Biochemist: What is the target, and what do we start from?

Structural biologist: It is a DRTGG domain-containing protein, possibly just one domain of it, and the binder is a 92-residue minibinder. Every structure and binding outcome here is computed rather than measured.

Biochemist: Here are the sequences.

Target: MRFPDISSCLECEEYHRGEAYESAVVEYVTAGDLMSEVLVFDKENLLLITALNSEQTLRTAHVVDALGVVLVNGKRPSDAMIKLASEMGISLLSTKKTLFDTCVALHYLISKAECGA

Starting binder: GPPRIVAHQELRDGKRVAIAVGRRPSTGEIIIVRIESEHLEPPDDDLVNYFVKDPARAAQVRALMRRLLDLGDRLQSPEAQRIAEEIFRLAQ

Predicted structure:
Amino acid sequence: MRFPDISSCLECEEYHRGEAYESAVVEYVTAGDLMSEVLVFDKENLLLITALNSEQTLRTAHVVDALGVVLVNGKRPSDAMIKLASEMGISLLSTKKTLFDTCVALHYLISKAECGA
Amino acid sequence: GPPRIVAHQELRDGKRVAIAVGRRPSTGEIIIVRIESEHLEPPDDDLVNYFVKDPARAAQVRALMRRLLDLGDRLQSPEAQRIAEEIFRLAQ
Repeated sequence: MRFPDISSCLECEEYHRGEAYESAVVEYVTAGDLMSEVLVFDKENLLLITALNSEQTLRTAHVVDALGVVLVNGKRPSDAMIKLASEMGISLLSTKKTLFDTCVALHYLISKAECGA
Repeated sequence: GPPRIVAHQELRDGKRVAIAVGRRPSTGEIIIVRIESEHLEPPDDDLVNYFVKDPARAAQVRALMRRLLDLGDRLQSPEAQRIAEEIFRLAQ
């Protein structure tokens, strides 16, 4: 799945678009708030879904070479986080959906080639 | 093949902290980050063992990861880069 489809499906607020925003293909998704578990998730073309609204989320995403981060529960990243996402080349989005509902929506997007409106 | 990430976590001053080194596959660039979170797992999980299977090498890697933690704000320094390169050499 690609970021424009993810953003549309999740009704995201977009805070930064990474350079390859439209062309990058998200292949794996990990969701959670424990960054130690993200660090052991050794996959490429990764999207991170989290409620952890922190610069540490971006440091974690950066070191694992994630394509982007979706913040759940309508969380708004700080200006410092947006700047870090820009410097790191990481797409930074937010959705009003809960963590669970976000994961369900993305699962359907993968399974059905699009997310229902 | 060798791991793209090596990580260590421990308890410092009542807070869980992690240090991670990553190698970007496309460029070979080494990225070093410190992560502090009240949401990290308890320190009884030995993250280095997840990445480095040989016990003697894992012990050496833990020592180097602690040296990175001790650098504080100097994780972008040449010294931090040399430490991270040695970590990856040992992790093979």

Where is the site?

Structural biologist: It spans two mostly helical stretches of the target, roughly Asp33 to Glu44 and Leu52 to Asp65. Nonpolar residues such as Leu39, Val40 and Val63 lie among polar and charged ones.

Biochemist: What does Val33→Trp do, in the binder's third strand?

Structural biologist: It is predicted to diminish binding. Valine rests against the target's Arg59 and Val63, whereas the tryptophan variant has no reliable placement. The indole is probably too large for this space.

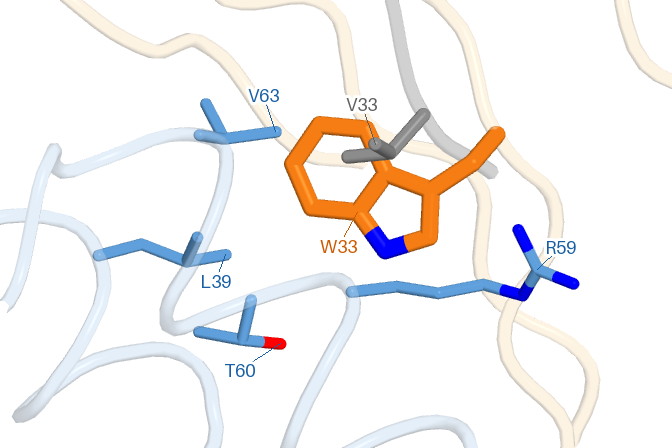
Val33→Trp near target Leu39, Arg59, Thr60 and Val63, with the old side chain gray, the new one orange and target residues blue. Each close-up shows one of several predicted models, with close polar atoms joined by dashes; some don't hold up in repeat predictions, and the text doesn't count them.

Biochemist: And Leu40→Ile, in a binder loop?

Structural biologist: Predicted binding is essentially unchanged. Leucine lies against target Met35 and Ser36, while isoleucine only grazes Leu34, and binder Glu41 loses its backbone hydrogen bond to Ser36. Glu41 also escapes the like charge of target Glu37, which may compensate.

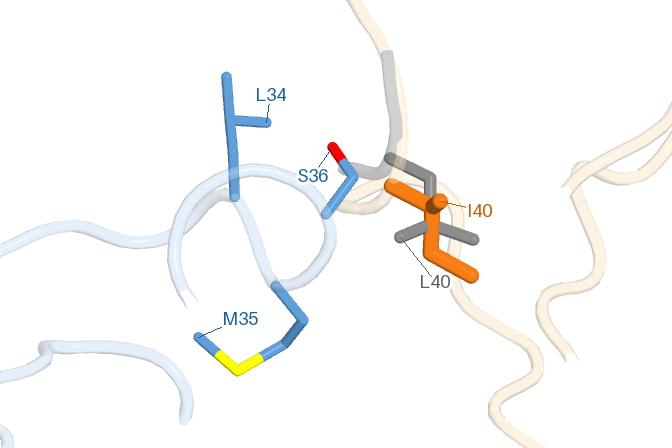
Leu40→Ile with target Leu34, Met35 and Ser36.

Biochemist: What about Ala20→Gly in the second strand?

Structural biologist: It performs about like the parent in silico. Removing the methyl group weakens contact with target Val63. Elsewhere, binder Arg4 and Ile5 gain contacts while Glu36 and Leu40 lose some, so the shifts may cancel.

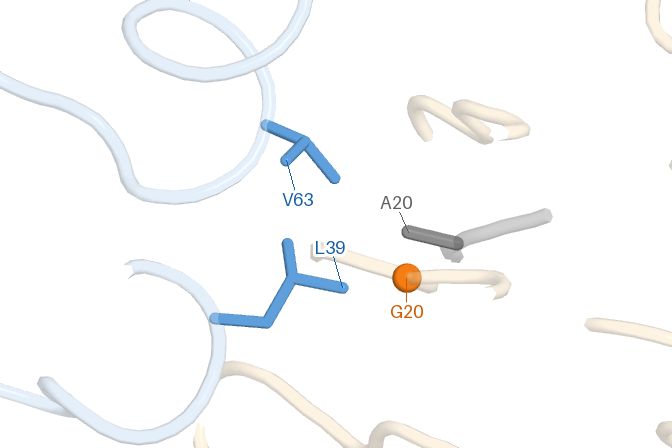
Ala20→Gly with target Leu39 and Val63.

Biochemist: How does Arg24→Tyr fare, along the same strand?

Structural biologist: It is a predicted loss. Arginine hydrogen-bonds to target His62 and forms a salt bridge with Asp65. Tyrosine has no positive charge to offer, which may be why no dependable pose emerges.

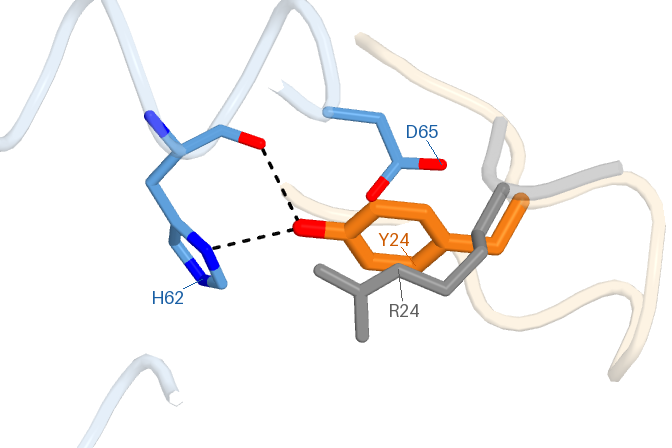
Arg24→Tyr with target His62 and Asp65.

Biochemist: And nearby, Gly22→Val?

Structural biologist: That variant is expected to be a weaker binder. Glycine just brushes target Val63, and with valine the docking becomes uncertain. A branched side chain plausibly holds the strand away from the target helix.

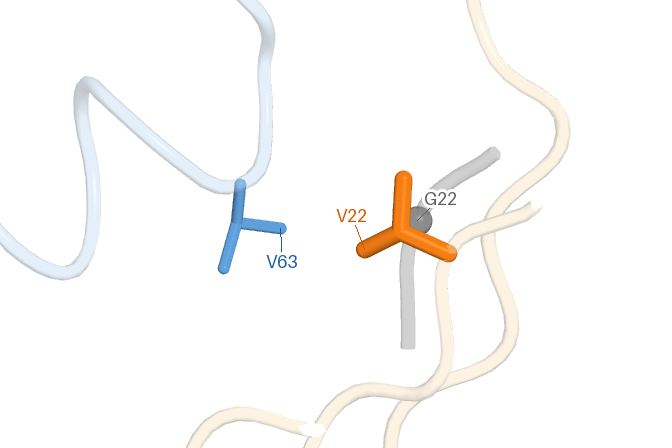
Gly22→Val with target Val63.

Biochemist: What happens with Tyr50→Phe, in the binder's first helix?

Structural biologist: Predicted binding stays about level. Either ring covers target Val40, suggesting that the hydroxyl contributes little. Binder Leu40 slips off target Met35, without evident cost.

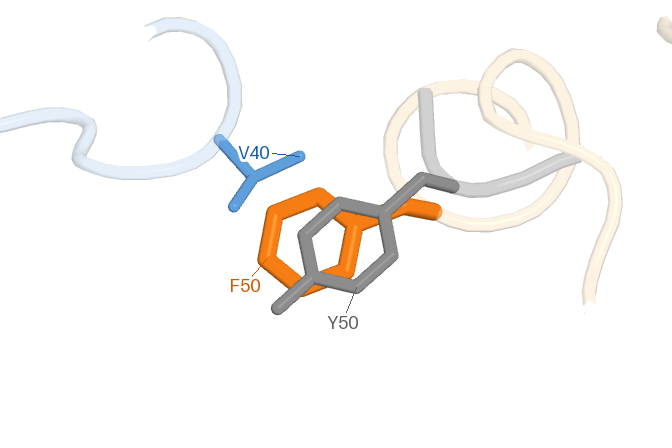
Tyr50→Phe with target Val40.

Biochemist: What of Ile31→His, in the third strand?

Structural biologist: There is no real predicted gain or loss. Isoleucine meets both His62 and Val63 of the target, and histidine keeps only His62. A polar ring seems tolerated, but the starting design remains the parent.

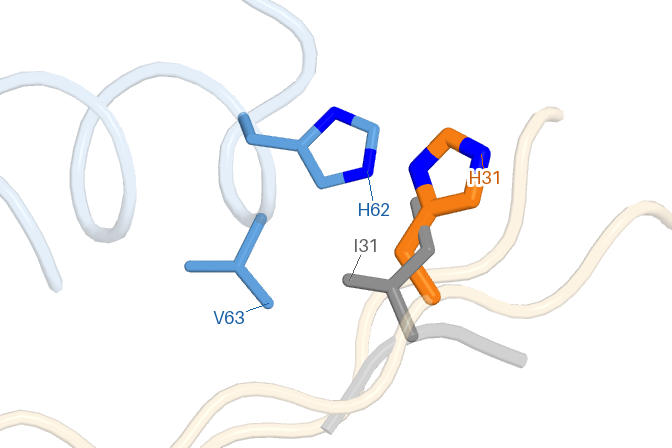
Ile31→His with target His62 and Val63.

Biochemist: And Ile31→Val?

Structural biologist: This substitution is predicted to boost binding, and it is carried forward. Valine keeps both His62 and Val63, and binder Arg24 gains a hydrogen bond to the backbone of target His62. Being one carbon smaller may let the strands settle better against the helix.

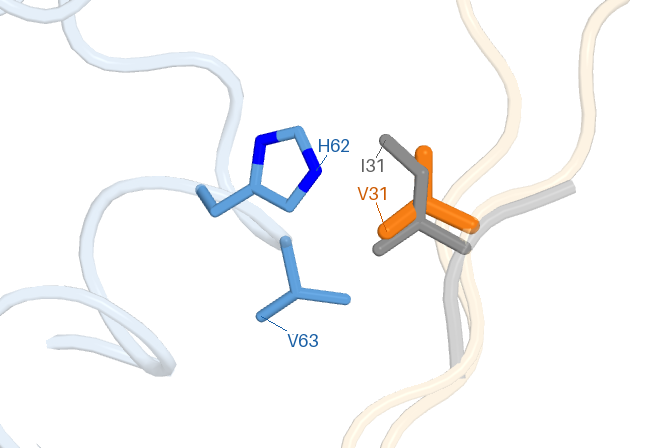
Ile31→Val with target His62 and Val63.

Biochemist: From that parent, what does the loop substitution His39→Gly do?

Structural biologist: Predicted binding is sharply reduced. Histidine leans against target Leu52 and makes a backbone-to-backbone hydrogen bond with Met35. Glycine holds neither, and binder Arg24 loses its hydrogen bonds to His62. Glycine still has the backbone atoms for bonding, so I infer that the histidine side chain helps position the loop.

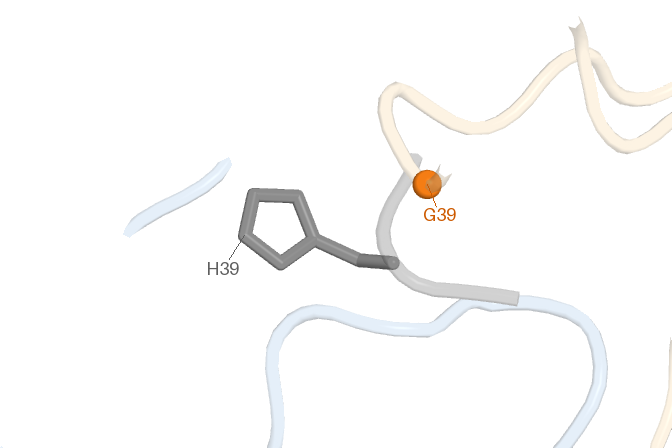
His39→Gly, with the old binder laid onto the new pose and no target residue close enough to draw.

Biochemist: How does Arg24→Tyr behave with Val31 in place?

Structural biologist: It underperforms badly in silico. In this parent, arginine bonds to both the side chain and backbone of target His62 while pairing with Asp65. Tyrosine again leaves the placement unresolved, consistent with arginine serving as an anchor.

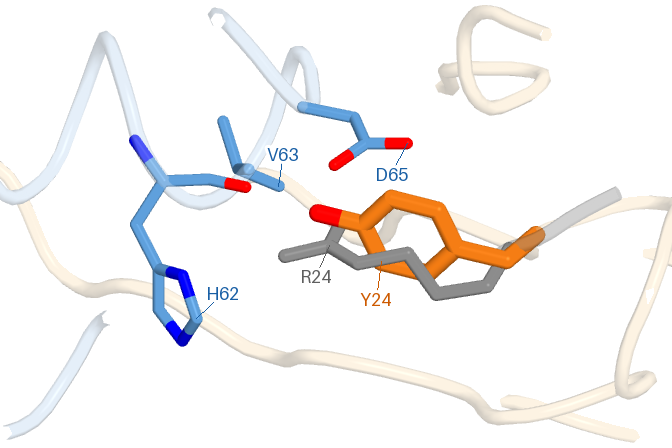
Arg24→Tyr, with the variant laid onto the earlier design's pose, beside target His62, Val63 and Asp65.

Biochemist: And Ile35→Met, in the third strand?

Structural biologist: It brings a large predicted loss. Isoleucine nestles among target Leu39, Gln56 and Thr60, and methionine misses Thr60. Binder Pro25 and Ser26 pick up contacts with Asp65, but hydrogen bonds from Gln9 to target Ser36 and from Arg24 to the His62 backbone disappear. The longer, flexible chain may shift how the binder sits.

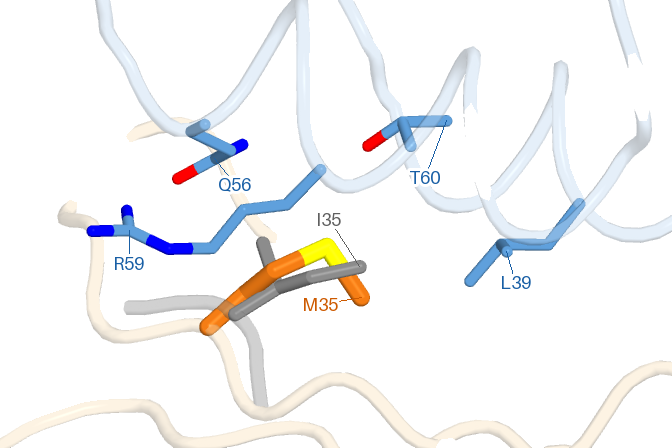
Ile35→Met with target Leu39, Gln56, Arg59 and Thr60.

Biochemist: What does Leu40→Ile do in the current parent?

Structural biologist: Here it is predicted to diminish binding. Leucine's contact with target Met35 gives way to a glancing touch on Ser36, and binder Gln9 and Arg24 lose hydrogen bonds. Isoleucine misses Met35 in both backgrounds, but this parent may have more to lose. A neutral substitution need not stay neutral.

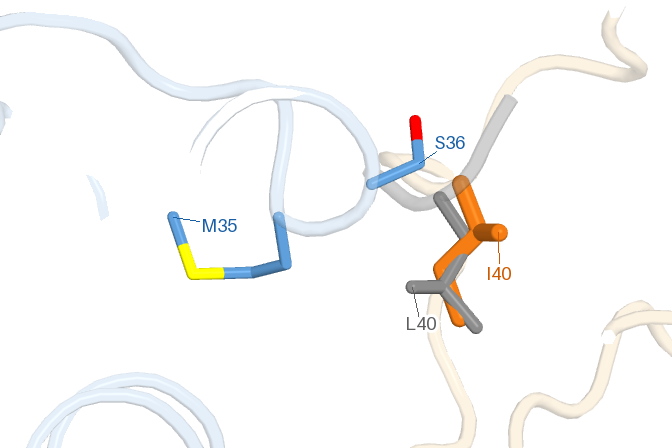
Leu40→Ile with target Met35 and Ser36.

Biochemist: And Leu40→Tyr?

Structural biologist: That is expected to be a much weaker binder. Tyrosine gives up Met35 and finds no lasting partner on the target, while Gln9 and Arg24 again lose hydrogen bonds. Leucine's shape seems to suit this spot better than an earlier branch or a broad ring.

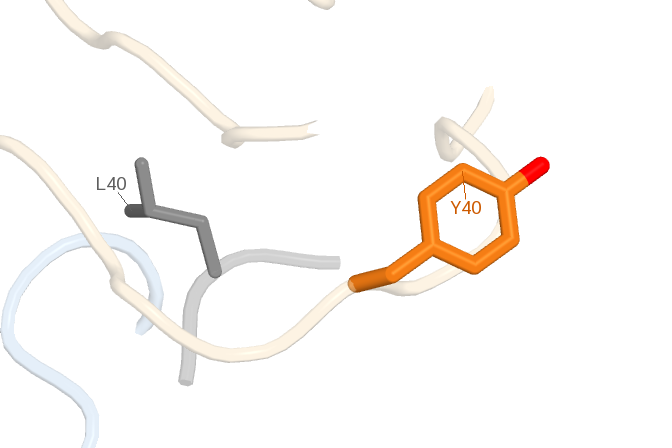
Leu40→Tyr, with the old binder laid onto the new pose and no target residue close enough to draw.

Biochemist: How does the strand substitution Val33→Ala turn out?

Structural biologist: It outperforms the parent in silico and replaces it. Alanine keeps target Val63 but releases Arg59, and binder Ile35 lets go of Gln56. In exchange, binder Arg4 gains a backbone hydrogen bond to Asp42, and Glu41 reaches Leu34. Together with the tryptophan result, this suggests that less bulk allows a better overall fit.

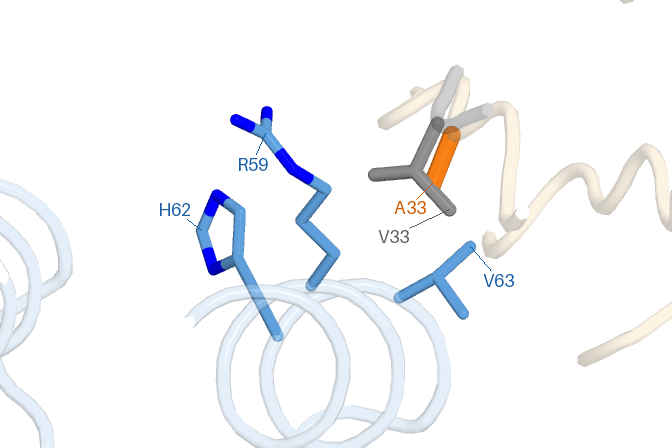
Val33→Ala with target Arg59, His62 and Val63.

Biochemist: What about Glu41→Ser, in the loop?

Structural biologist: Predicted binding is improved, so this becomes the parent. Glutamate sits near the target's equally negative Glu37. Serine removes that pairing, keeps the Leu34 contact and the backbone hydrogen bond to target Ser36, and adds a hydrogen bond to Ser36 through its hydroxyl. Reduced repulsion and the new bond could both contribute.

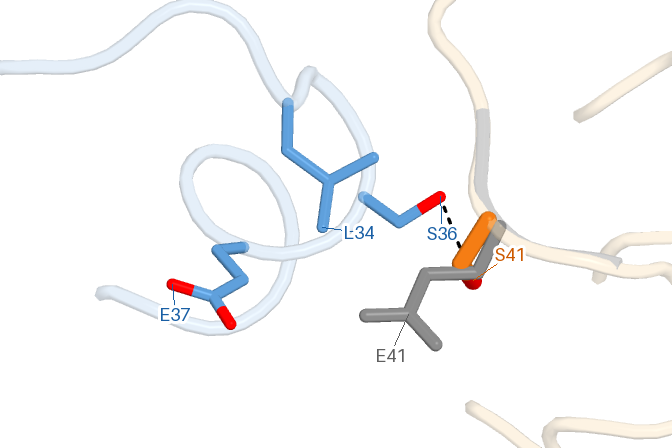
Glu41→Ser with target Leu34, Ser36 and Glu37.

Biochemist: And Phe51→Asn, in the first helix?

Structural biologist: The predicted loss is large. Phenylalanine covers target Val40, but asparagine makes no consistent contact, and binder Tyr50 comes away from Val40 too. A small polar amide probably cannot sustain this hydrophobic patch.

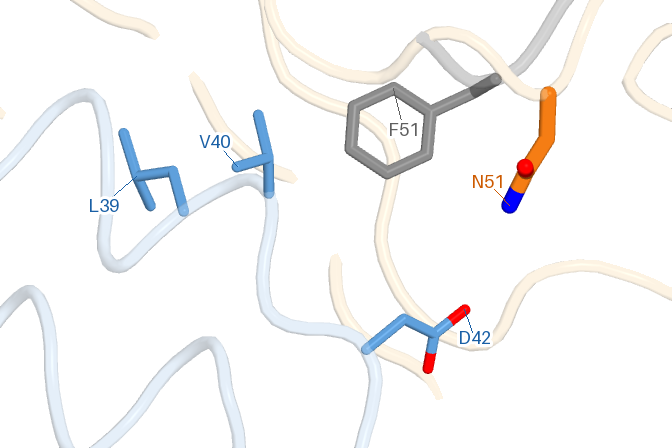
Phe51→Asn with target Leu39, Val40 and Asp42.

Biochemist: Which design is best overall?

Structural biologist: The one combining Ile31→Val, Val33→Ala and Glu41→Ser. It is expected to be a far stronger binder than the starting design, and its interface is predicted with confidence.

Final binder: GPPRIVAHQELRDGKRVAIAVGRRPSTGEIVIARIESEHLSPPDDDLVNYFVKDPARAAQVRALMRRLLDLGDRLQSPEAQRIAEEIFRLAQ

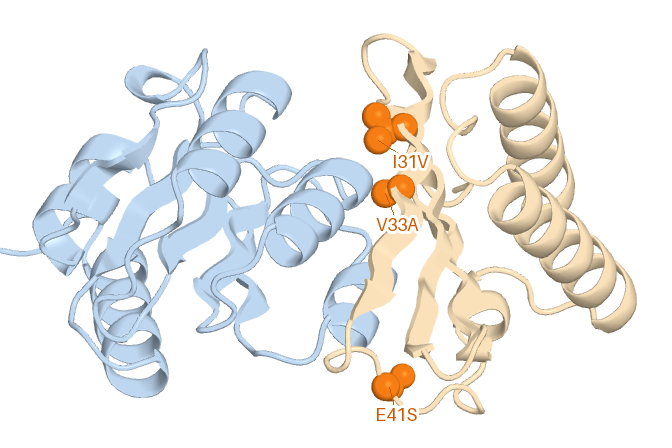
The whole final complex, with the target pale blue, the binder pale orange and side chains that differ from the start as orange spheres.

Biochemist: So what does this target want from a binder?

Structural biologist: The predictions favor small residues facing target Val63: binder Gly22, Val31 and Ala33. Around them, they favor Arg24 for target His62 and Asp65, branched Ile35 against Leu39, and aromatic rings at binder positions 50 and 51 over Val40. In the loop, they favor His39 beside target Leu52, Leu40 against Met35, and a small, neutral hydrogen-bonding residue at 41 for Ser36. Binder Arg4 also pairs with target Asp42, though no trial tests it.

They argue against added bulk at binder positions 22 and 33, losing the arginine at 24, methionine at 35, glycine at 39, reshaping Leu40, a small polar residue at 51, and negative charge beside the target's Glu37.